# Fitting a minibinder to a Bacillota acetyltransferase

The surface this binder covers centres on a helix of the target, an acetyltransferase family protein from Bacillota. Along that helix, a tryptophan sits among charged and polar side chains, many of them acidic. A neighbouring loop offers methionine and tyrosine, while nearby strands add a phenylalanine and more glutamates.

Target sequence: MKTIFENNIIRLREANLEDAKELLSVTNDEEVIKYYGMGPYKNIKEAEDEINWFISLLKEGKGARWVIADKDTNKYIGDIGVFNFDKNHNRIEIGFKLKREYWNKGIMTECIKKTLEFGFSDRNYNRIEALVDKRNMGCKKTLENNGFKLEGLLREYEFENGDYVDLEMYSILKREYIK

The binder is a 65-residue helical miniprotein. Its second helix lies against the target, with further contacts coming from the first helix and the loop between them.

Starting binder sequence: GLTPEEHKALLDELTEYAMAQGNRPPRAYILGSQAIEKFPDMTPEQIAARFREIFAEGRPEDLVQ

In silico complex, binder last:
């Protein structure tokens, strides 16, 4: 199990199956998953499968997804990573979630910074993008704090829960990244 | 059962198919992984065929019950 980054509040580390229990608990908080695009999970097996997906991304070189853990307890409190790698165009998508009690502490801003460092410095991606529900103001602010730029509104881009939803495309380019 | 290599190749194939059907990557991977576990006595080709049938029947959620 490898630690990527550590500060006074959290540890960003590789996932293991023991994280599934806390991941399941977090996905049962409707405010956490409101704009995440999946969940809540009904059983531990779904959570274990998502943990295995985190592990497979890194192992297979298709991206990465790390656990955000409480520094003192080492318990899962969220996750962040890059996925949907398009090798022909050298671009990838970023996604993340965080347990509600850890919001508004600058945690995700720092985790995104480390994820961008990985993507641009270690993996040499050209473009990292995010598709964000226009109503998710917290996500948009966190992305903007890390230098993502709004490219536009994708009107009725996805069909969710019986309604079409508008998404905003955010991106950051390697040449814009300031290490 | 499947060798680790067969499991990885099949899981990649099922995940890609589920994504093409409109599932985001975490759910696509979950559906593929659970299909492999649900049909332990099938060959990789049989599992893939069954997976596509379940999608064509509009019932992919049955894989995660």
């Amino acid at each position: 199990m490898k630690t990527i980054f550590e500060n006074n509040i959290i540890r960003l580390r590789e996932a293991n199956l023991e994280d599934a229990k806390e991941l399941l608990s977090v996905t049962n908080d409707e405010e956490v998953i409101k704009y995440y695009g999946m969940g809540p999970y009904k059983n531990i097996k779904e959570a274990e499968d998502e943990i295995n997906w985190f592990i497979s991304l890194l192992k297979e070189g298709k991206g990465a997804r790390w656990v955000i853990a409480d520094k003192d307890t080492n318990k899962y409190i969220g996750d962040i990573g890059v996925f949907n790698f398009d090798k022909n165009h050298n671009r990838i998508e970023i996604g993340f979630k965080l347990k509600r009690e850890y919001w508004n502490k600058g945690i995700m801003t720092e985790c995104i910074k480390k994820t961008l460092e990985f993507g641009f410095s270690d993996r040499n991606y050209n473009r990292i993008e995010a598709l964000v529900d226009k109503r998710n103001m917290g996500c948009k602010k966190t992305l903007e704090n890390n230098g993502f730029k709004l490219e536009g509104l994708l009107r009725e881009y996805e069909f969710e829960n019986g309604d079409y939803v508008d998404l905003e495309m955010y991106s950051i380019l390697k040449r814009e990244y300031i290490k | 059962g499947l060798t680790p290599e067969e499991h990885k190749a099949l899981l990649d194939e099922l995940t890609e198919y589920a994504m093409a059907q409109g599932n985001r990557p975490p759910r696509a991977y979950i559906l593929g992984s659970q299909a492999i576990e649900k049909f332990p006595d099938m060959t990789p080709e049989q599992i893939a065929a069954r997976f596509r049938e379940i999608f064509a029947e509009g019932r992919p959620e049955d894989l995660v019950q």

All structures and binding effects described here are computed, not measured in a laboratory. Each round applies one or more mutations to the best design so far.

## Helix 2 and the target's tryptophan

In round 1, P26G is predicted to preserve affinity for the target, compared with the starting design. The binder's Pro26, near the beginning of helix 2, rests against the target's Met38 and Trp53. Glycine has no side chain and only grazes them.

Elsewhere, the binder's Ile30 and Val64 pick up contacts with the target's Glu50 and Glu46 respectively, while the binder's Glu37 comes near the similarly charged target Asp49. Either the proline ring contributes little or these adjustments offset its loss. The mutation is not kept.

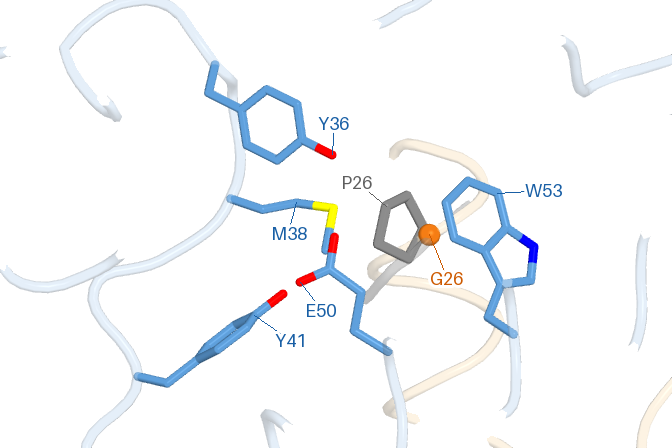
P26G, with the old side chain in gray, the new residue in orange and the target's Tyr36, Met38, Tyr41, Glu50 and Trp53 in blue. Each close-up shows one of several predicted models, with close polar atoms joined by dashes; the text goes by what most predictions agree on, which may be fewer bonds.

Round 2 sets Y29F against the starting design: predicted binding is far weaker. The binder's Tyr29, in helix 2, nestles against the target's Asp49, Asn52 and Trp53. Phenylalanine keeps the ring and drops only the hydroxyl, yet the mutant cannot be placed reliably on the target. The hydroxyl plausibly suits these partly polar surroundings, although it makes no hydrogen bond to the target in the starting model. Tyr29 stays.

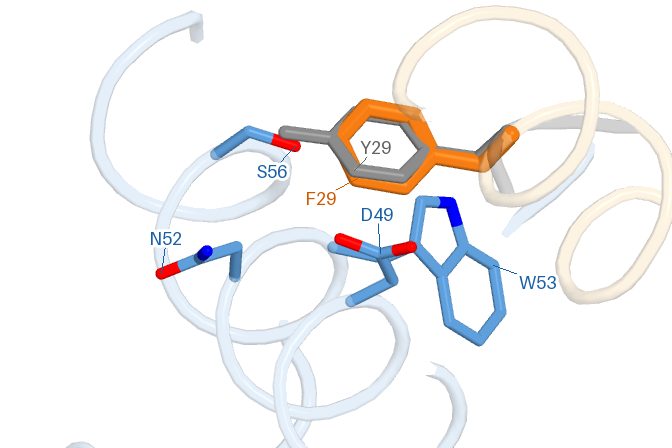
Y29F, laid onto the earlier design's pose, beside the target's Asp49, Asn52, Trp53 and Ser56.

P26R, in round 3, is worth a look because it improves predicted binding. Like the proline, the binder's Arg26 touches the target's Met38 and Trp53, but it also reaches Tyr36 and Glu50. The binder's Val64 gains a contact with target Glu46, while its Pro25 loses the one with target Trp53.

Arginine can lay its long stem along nonpolar groups and bring a positive tip towards an acid, which probably suits this mixed patch. Since glycine makes little difference here, the gain seems to come from what arginine adds more than from removing proline. P26R is carried forward.

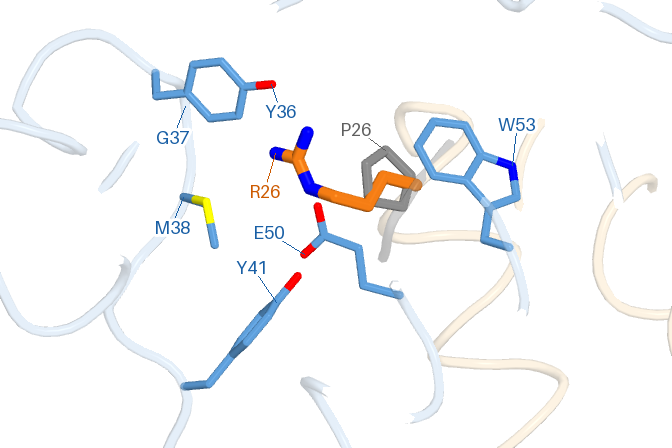
P26R among the target's Tyr36, Gly37, Met38, Tyr41, Glu50 and Trp53.

## Around the target's Asp49

The Q34R mutant of round 4 is expected to bind less avidly than the best design so far. The binder's Gln34, further along helix 2, hydrogen-bonds to the target's Asp49. Arginine makes a salt bridge with that aspartate, but also presses against the target's positively charged Lys45.

Other contacts disappear: binder Ser33 loses its hydrogen bond to target Asp49, binder Ile30 leaves target Tyr41, and binder Val64 leaves target Glu46. The new salt bridge apparently cannot pay for the repulsion and the disturbed neighbours, and Gln34 is retained.

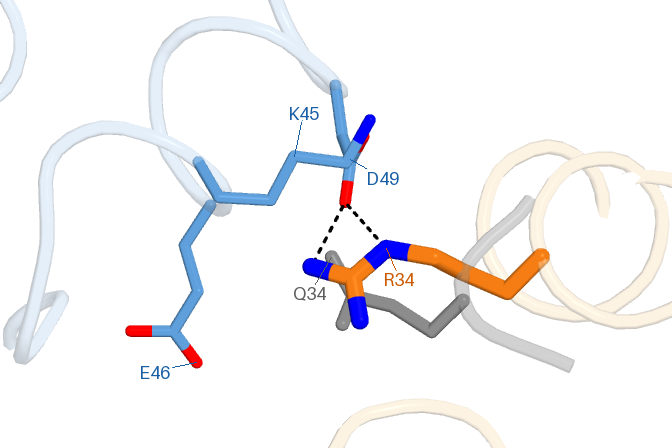
Q34R beside the target's Lys45, Glu46 and Asp49.

In round 5, K8G+R24K+S33E is predicted to reduce affinity sharply compared with the best design so far. Beforehand, the binder's Lys8 in helix 1 touches target Glu60, its loop residue Arg24 forms salt bridges with target Glu93 and Glu158, and its Ser33 hydrogen-bonds to target Asp49.

The mutant has no trustworthy bound arrangement from which to read new contacts. Glycine may loosen helix 1, lysine may bridge acids less well than arginine, and Glu33 would put a negative charge beside the target's Asp49. The blame cannot be divided among them, and none is kept.

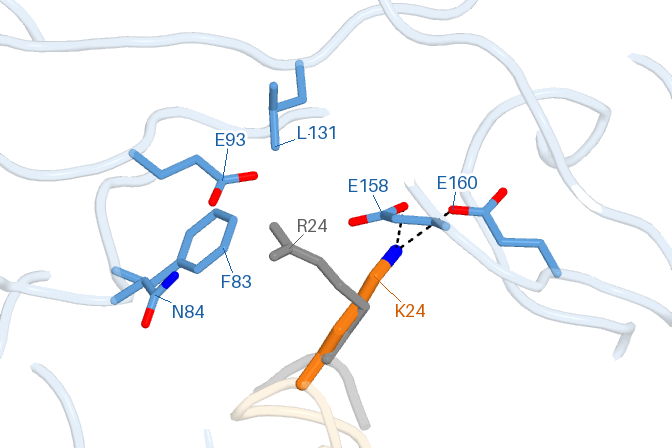
R24K with the target's Phe83, Asn84, Glu93, Leu131, Glu158 and Glu160.

Round 6 compares I30M with the best design so far: much weaker, by prediction. The binder's Ile30 sits against the target's Tyr41 and Asp49. Methionine keeps those partners and extends to the target's Glu46 and Glu50, while the binder's Val64 loses touch with Glu46.

The contacts alone do not explain so large a drop. Perhaps compact, branched isoleucine fits as it is, whereas flexible methionine pays to be held still among acidic groups. Ile30 stays.

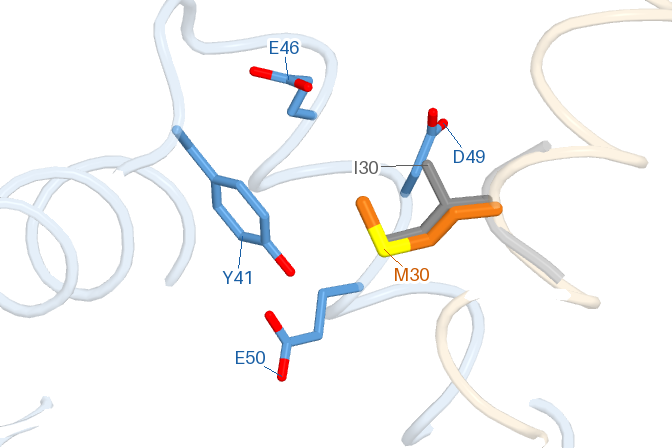
I30M against the target's Tyr41, Glu46, Asp49 and Glu50.

## The start of helix 2

Round 7's P25F deserves attention because it severely impairs modelled binding. The binder's Pro25 opens helix 2 and lies against the target's Phe83 and Asn84. With phenylalanine there, the binder finds no convincing position on the target. An aromatic ring might seem a natural partner for the target's Phe83, but it may be too bulky and rigid for this spot. The mutation is dropped.

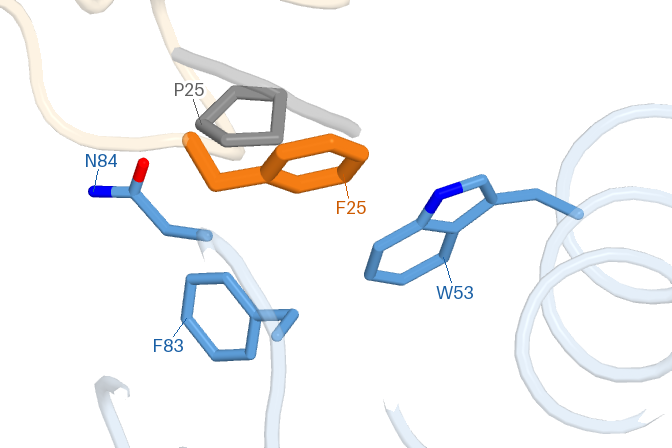
P25F near the target's Trp53, Phe83 and Asn84.

The P25E mutant of round 8 is expected to bind more avidly than the best design so far. Where proline simply touches the target's Phe83 and Asn84, the binder's Glu25 lies along target Trp53 and hydrogen-bonds both to it and to the backbone of Asn84.

A carboxylate can accept hydrogen bonds from a tryptophan's ring NH and from a backbone amide, which the side chains of proline and phenylalanine cannot. That is a likely source of the gain, and a negative charge also tends to stabilise the start of a helix. P25E joins P26R in the best design so far.

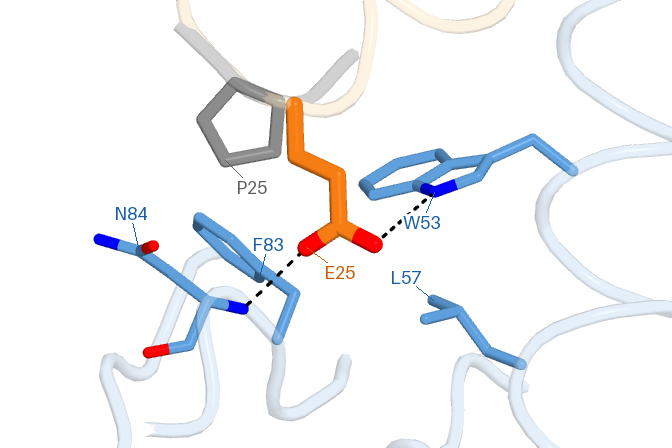
P25E with the target's Trp53, Leu57, Phe83 and Asn84.

## Helix 3, helix 1 and the charged rim

In round 9, I47V is predicted to leave affinity about where the best design so far has it. The binder's position 47 is in helix 3, and neither isoleucine nor valine makes a lasting contact with the target. Trimming a carbon here appears to be tolerated, but the change is not adopted.

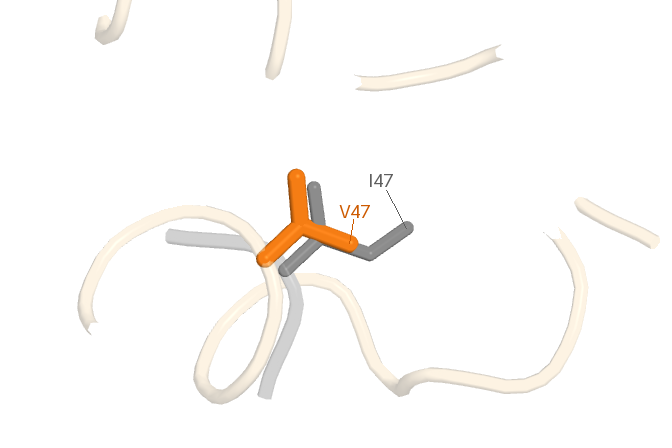
I47V, with no target residue close enough to be drawn.

Round 10 weighs K8E against the best design so far: roughly equivalent in predicted binding. The binder's Lys8 leans on the target's Glu60. Glutamate keeps that contact and adds a salt bridge to the target's Lys59, but now shares Glu60's negative charge. Attraction and repulsion may cancel, or this edge of the interface may matter little. The design keeps Lys8.

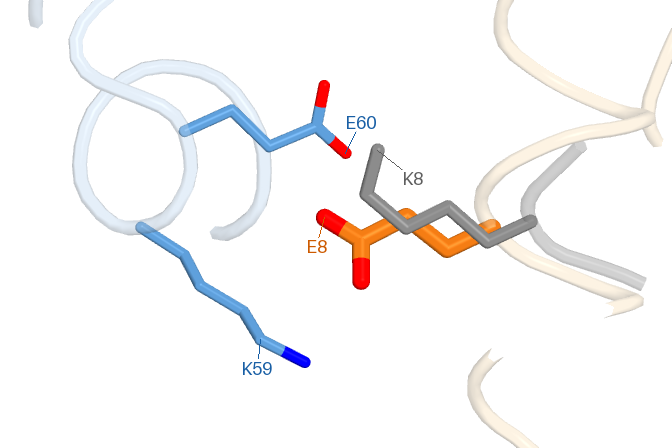
K8E beside the target's Lys59 and Glu60.

D12E, in round 11, is worth noting because it hardly moves computed binding. The binder's Asp12, in helix 1, forms a salt bridge with target Lys62 while sitting close to target Glu60. The longer glutamate keeps the bridge and escapes the like charge. The lack of benefit suggests that the repulsion is mild, as it often is where water can screen charges. Asp12 remains.

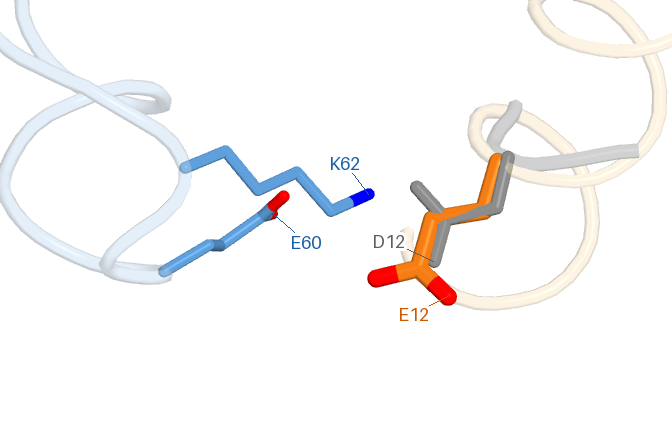
D12E beside the target's Glu60 and Lys62.

The K8E+N23K+E37R mutant of round 12 is predicted to bind more tightly than the best design so far. The binder's Glu8 again pairs with target Lys59 while lying against target Glu60. Its loop position 23 has no persistent target contact as either asparagine or lysine. In helix 2, Glu37's salt bridge with target Lys45 gives way to one between Arg37 and target Asp49, with Lys45 now a nearby like charge.

The binder's Arg27 also gains a salt bridge to target Glu46, and its Tyr29 a hydrogen bond to the backbone of target Asn52, while its Ser33 loses the hydrogen bond to Asp49. K8E alone is neutral, which points to the other mutations or to the combination. Extra positive charge facing an acidic surface is a reasonable explanation, but no single mutation can claim the credit. All three are carried forward.

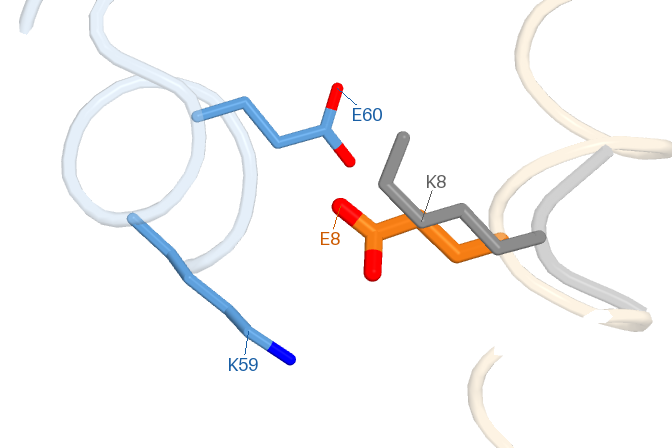
K8E, one of this round's mutations, with the target's Lys59 and Glu60.

## The target's Met38 loop

In round 13, E16L+R26K+I30W is predicted to reduce affinity greatly relative to the best design so far. The binder's Glu16, in helix 1, only brushes target Lys62, and leucine has no regular partner on the target. The binder's Arg26 by now hydrogen-bonds to target Tyr41 and lies against Met38, Glu50 and Trp53. Lysine keeps Met38 and Trp53 but trades the others for target Tyr36, bonding to its backbone. At binder position 30, tryptophan retains target Tyr41 and exchanges Asp49 for Met38 and Gly39.

The whole binder shifts. Its His7, Arg24 and Glu25 make new contacts with the target's Asp49, Leu131 and Asn84 respectively, but its Glu8 parts from target Lys59 and Glu60, and its Arg27 loses the bridge to target Glu46. Bulky tryptophan may push helix 2 out of place, which would fit the sensitivity seen with I30M, though the mutations are not tested separately. None is kept.

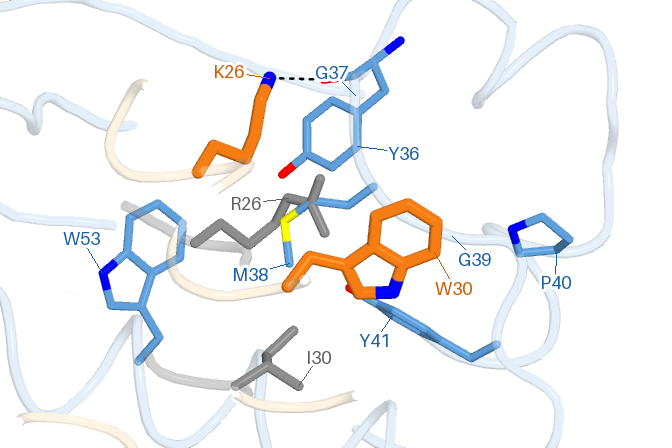
R26K+I30W with the target's Tyr36, Gly37, Met38, Gly39, Pro40, Tyr41 and Trp53.

## Salt bridges from the binder's loop and helix 1

Round 14 puts R24H against the best design so far: predicted binding is about the same. The binder's Arg24 forms salt bridges with the target's Glu93 and Glu158, whereas the shorter, mostly neutral histidine holds no steady contact. Those bridges seem to add little overall, perhaps because ordering a loop side chain and stripping water from the charges cost as much as the pairing returns. Arg24 stays.

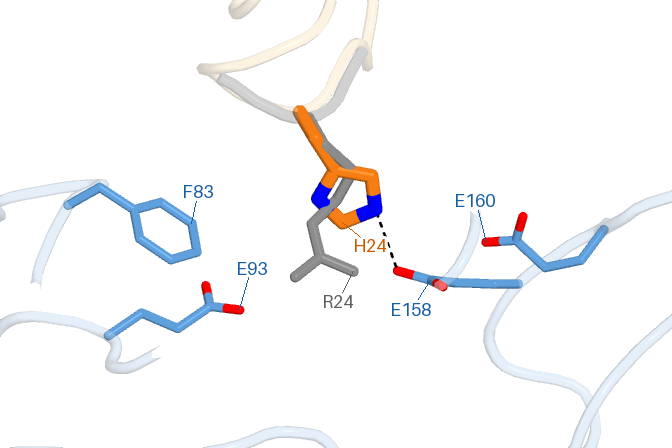
R24H with the target's Phe83, Glu93, Glu158 and Glu160.

E8D, in round 15, merits a look because it leaves predicted binding essentially unchanged. The binder's Glu8 pairs with target Lys59 and touches the like-charged target Glu60. The shorter aspartate keeps the salt bridge and clears Glu60. As at binder position 12, relieving this repulsion brings no evident gain, and Glu8 is retained.

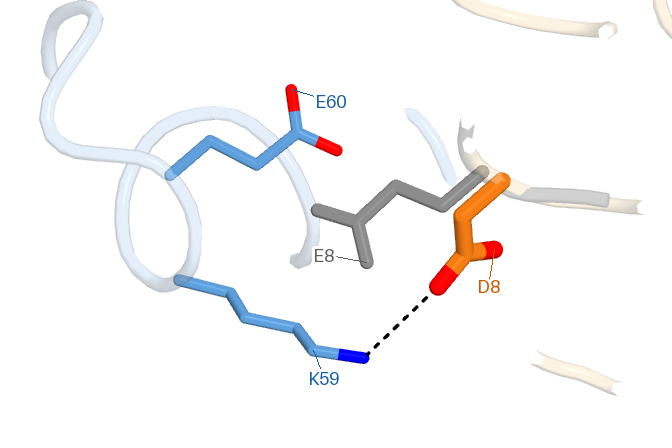
E8D beside the target's Lys59 and Glu60.

## The whole interface

The best design overall is the one from round 12, carrying K8E+N23K+P25E+P26R+E37R. It is predicted to bind far better than the starting design, and its interface is modelled with confidence.

Final binder sequence: GLTPEEHEALLDELTEYAMAQGKRERRAYILGSQAIRKFPDMTPEQIAARFREIFAEGRPEDLVQ

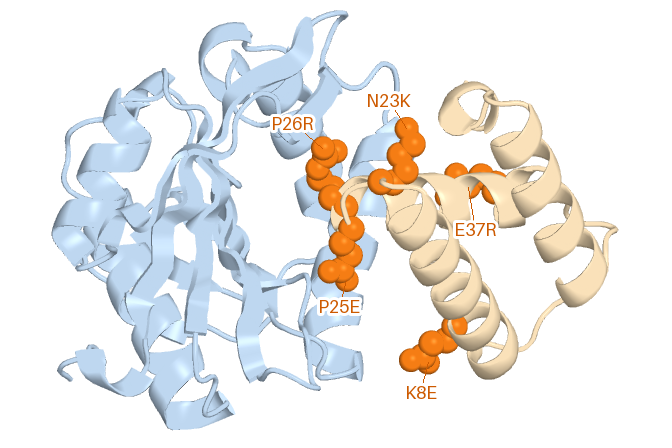
The final complex, with the target in pale blue, the binder in pale orange and the side chains that differ from the start as orange spheres.

The predictions favor a binder that anchors helix 2 around the target's Trp53 and Asp49. At binder position 25 they favor glutamate, which accepts hydrogen bonds from target Trp53 and the Asn84 backbone. At 26 they favor arginine, long enough to span the target's Met38, Tyr41, Glu50 and Trp53. Of the residues tried, position 29 does best with tyrosine, hydroxyl included, position 30 with compact isoleucine, and position 34 with neutral glutamine bonded to target Asp49. The binder's Lys23 and Arg37 are supported only as a set with Glu8.

The periphery is more forgiving, with the binder's positions 8, 12, 24 and 47 each accepting the single substitutions tried. What the predictions disfavor lies mainly in helix 2: phenylalanine at 25 or 29, methionine and possibly tryptophan at 30, and arginine at 34 beside the target's Lys45. In that stretch they favor side chains that fit closely and leave their neighbours' contacts largely intact over those that simply touch more of the target.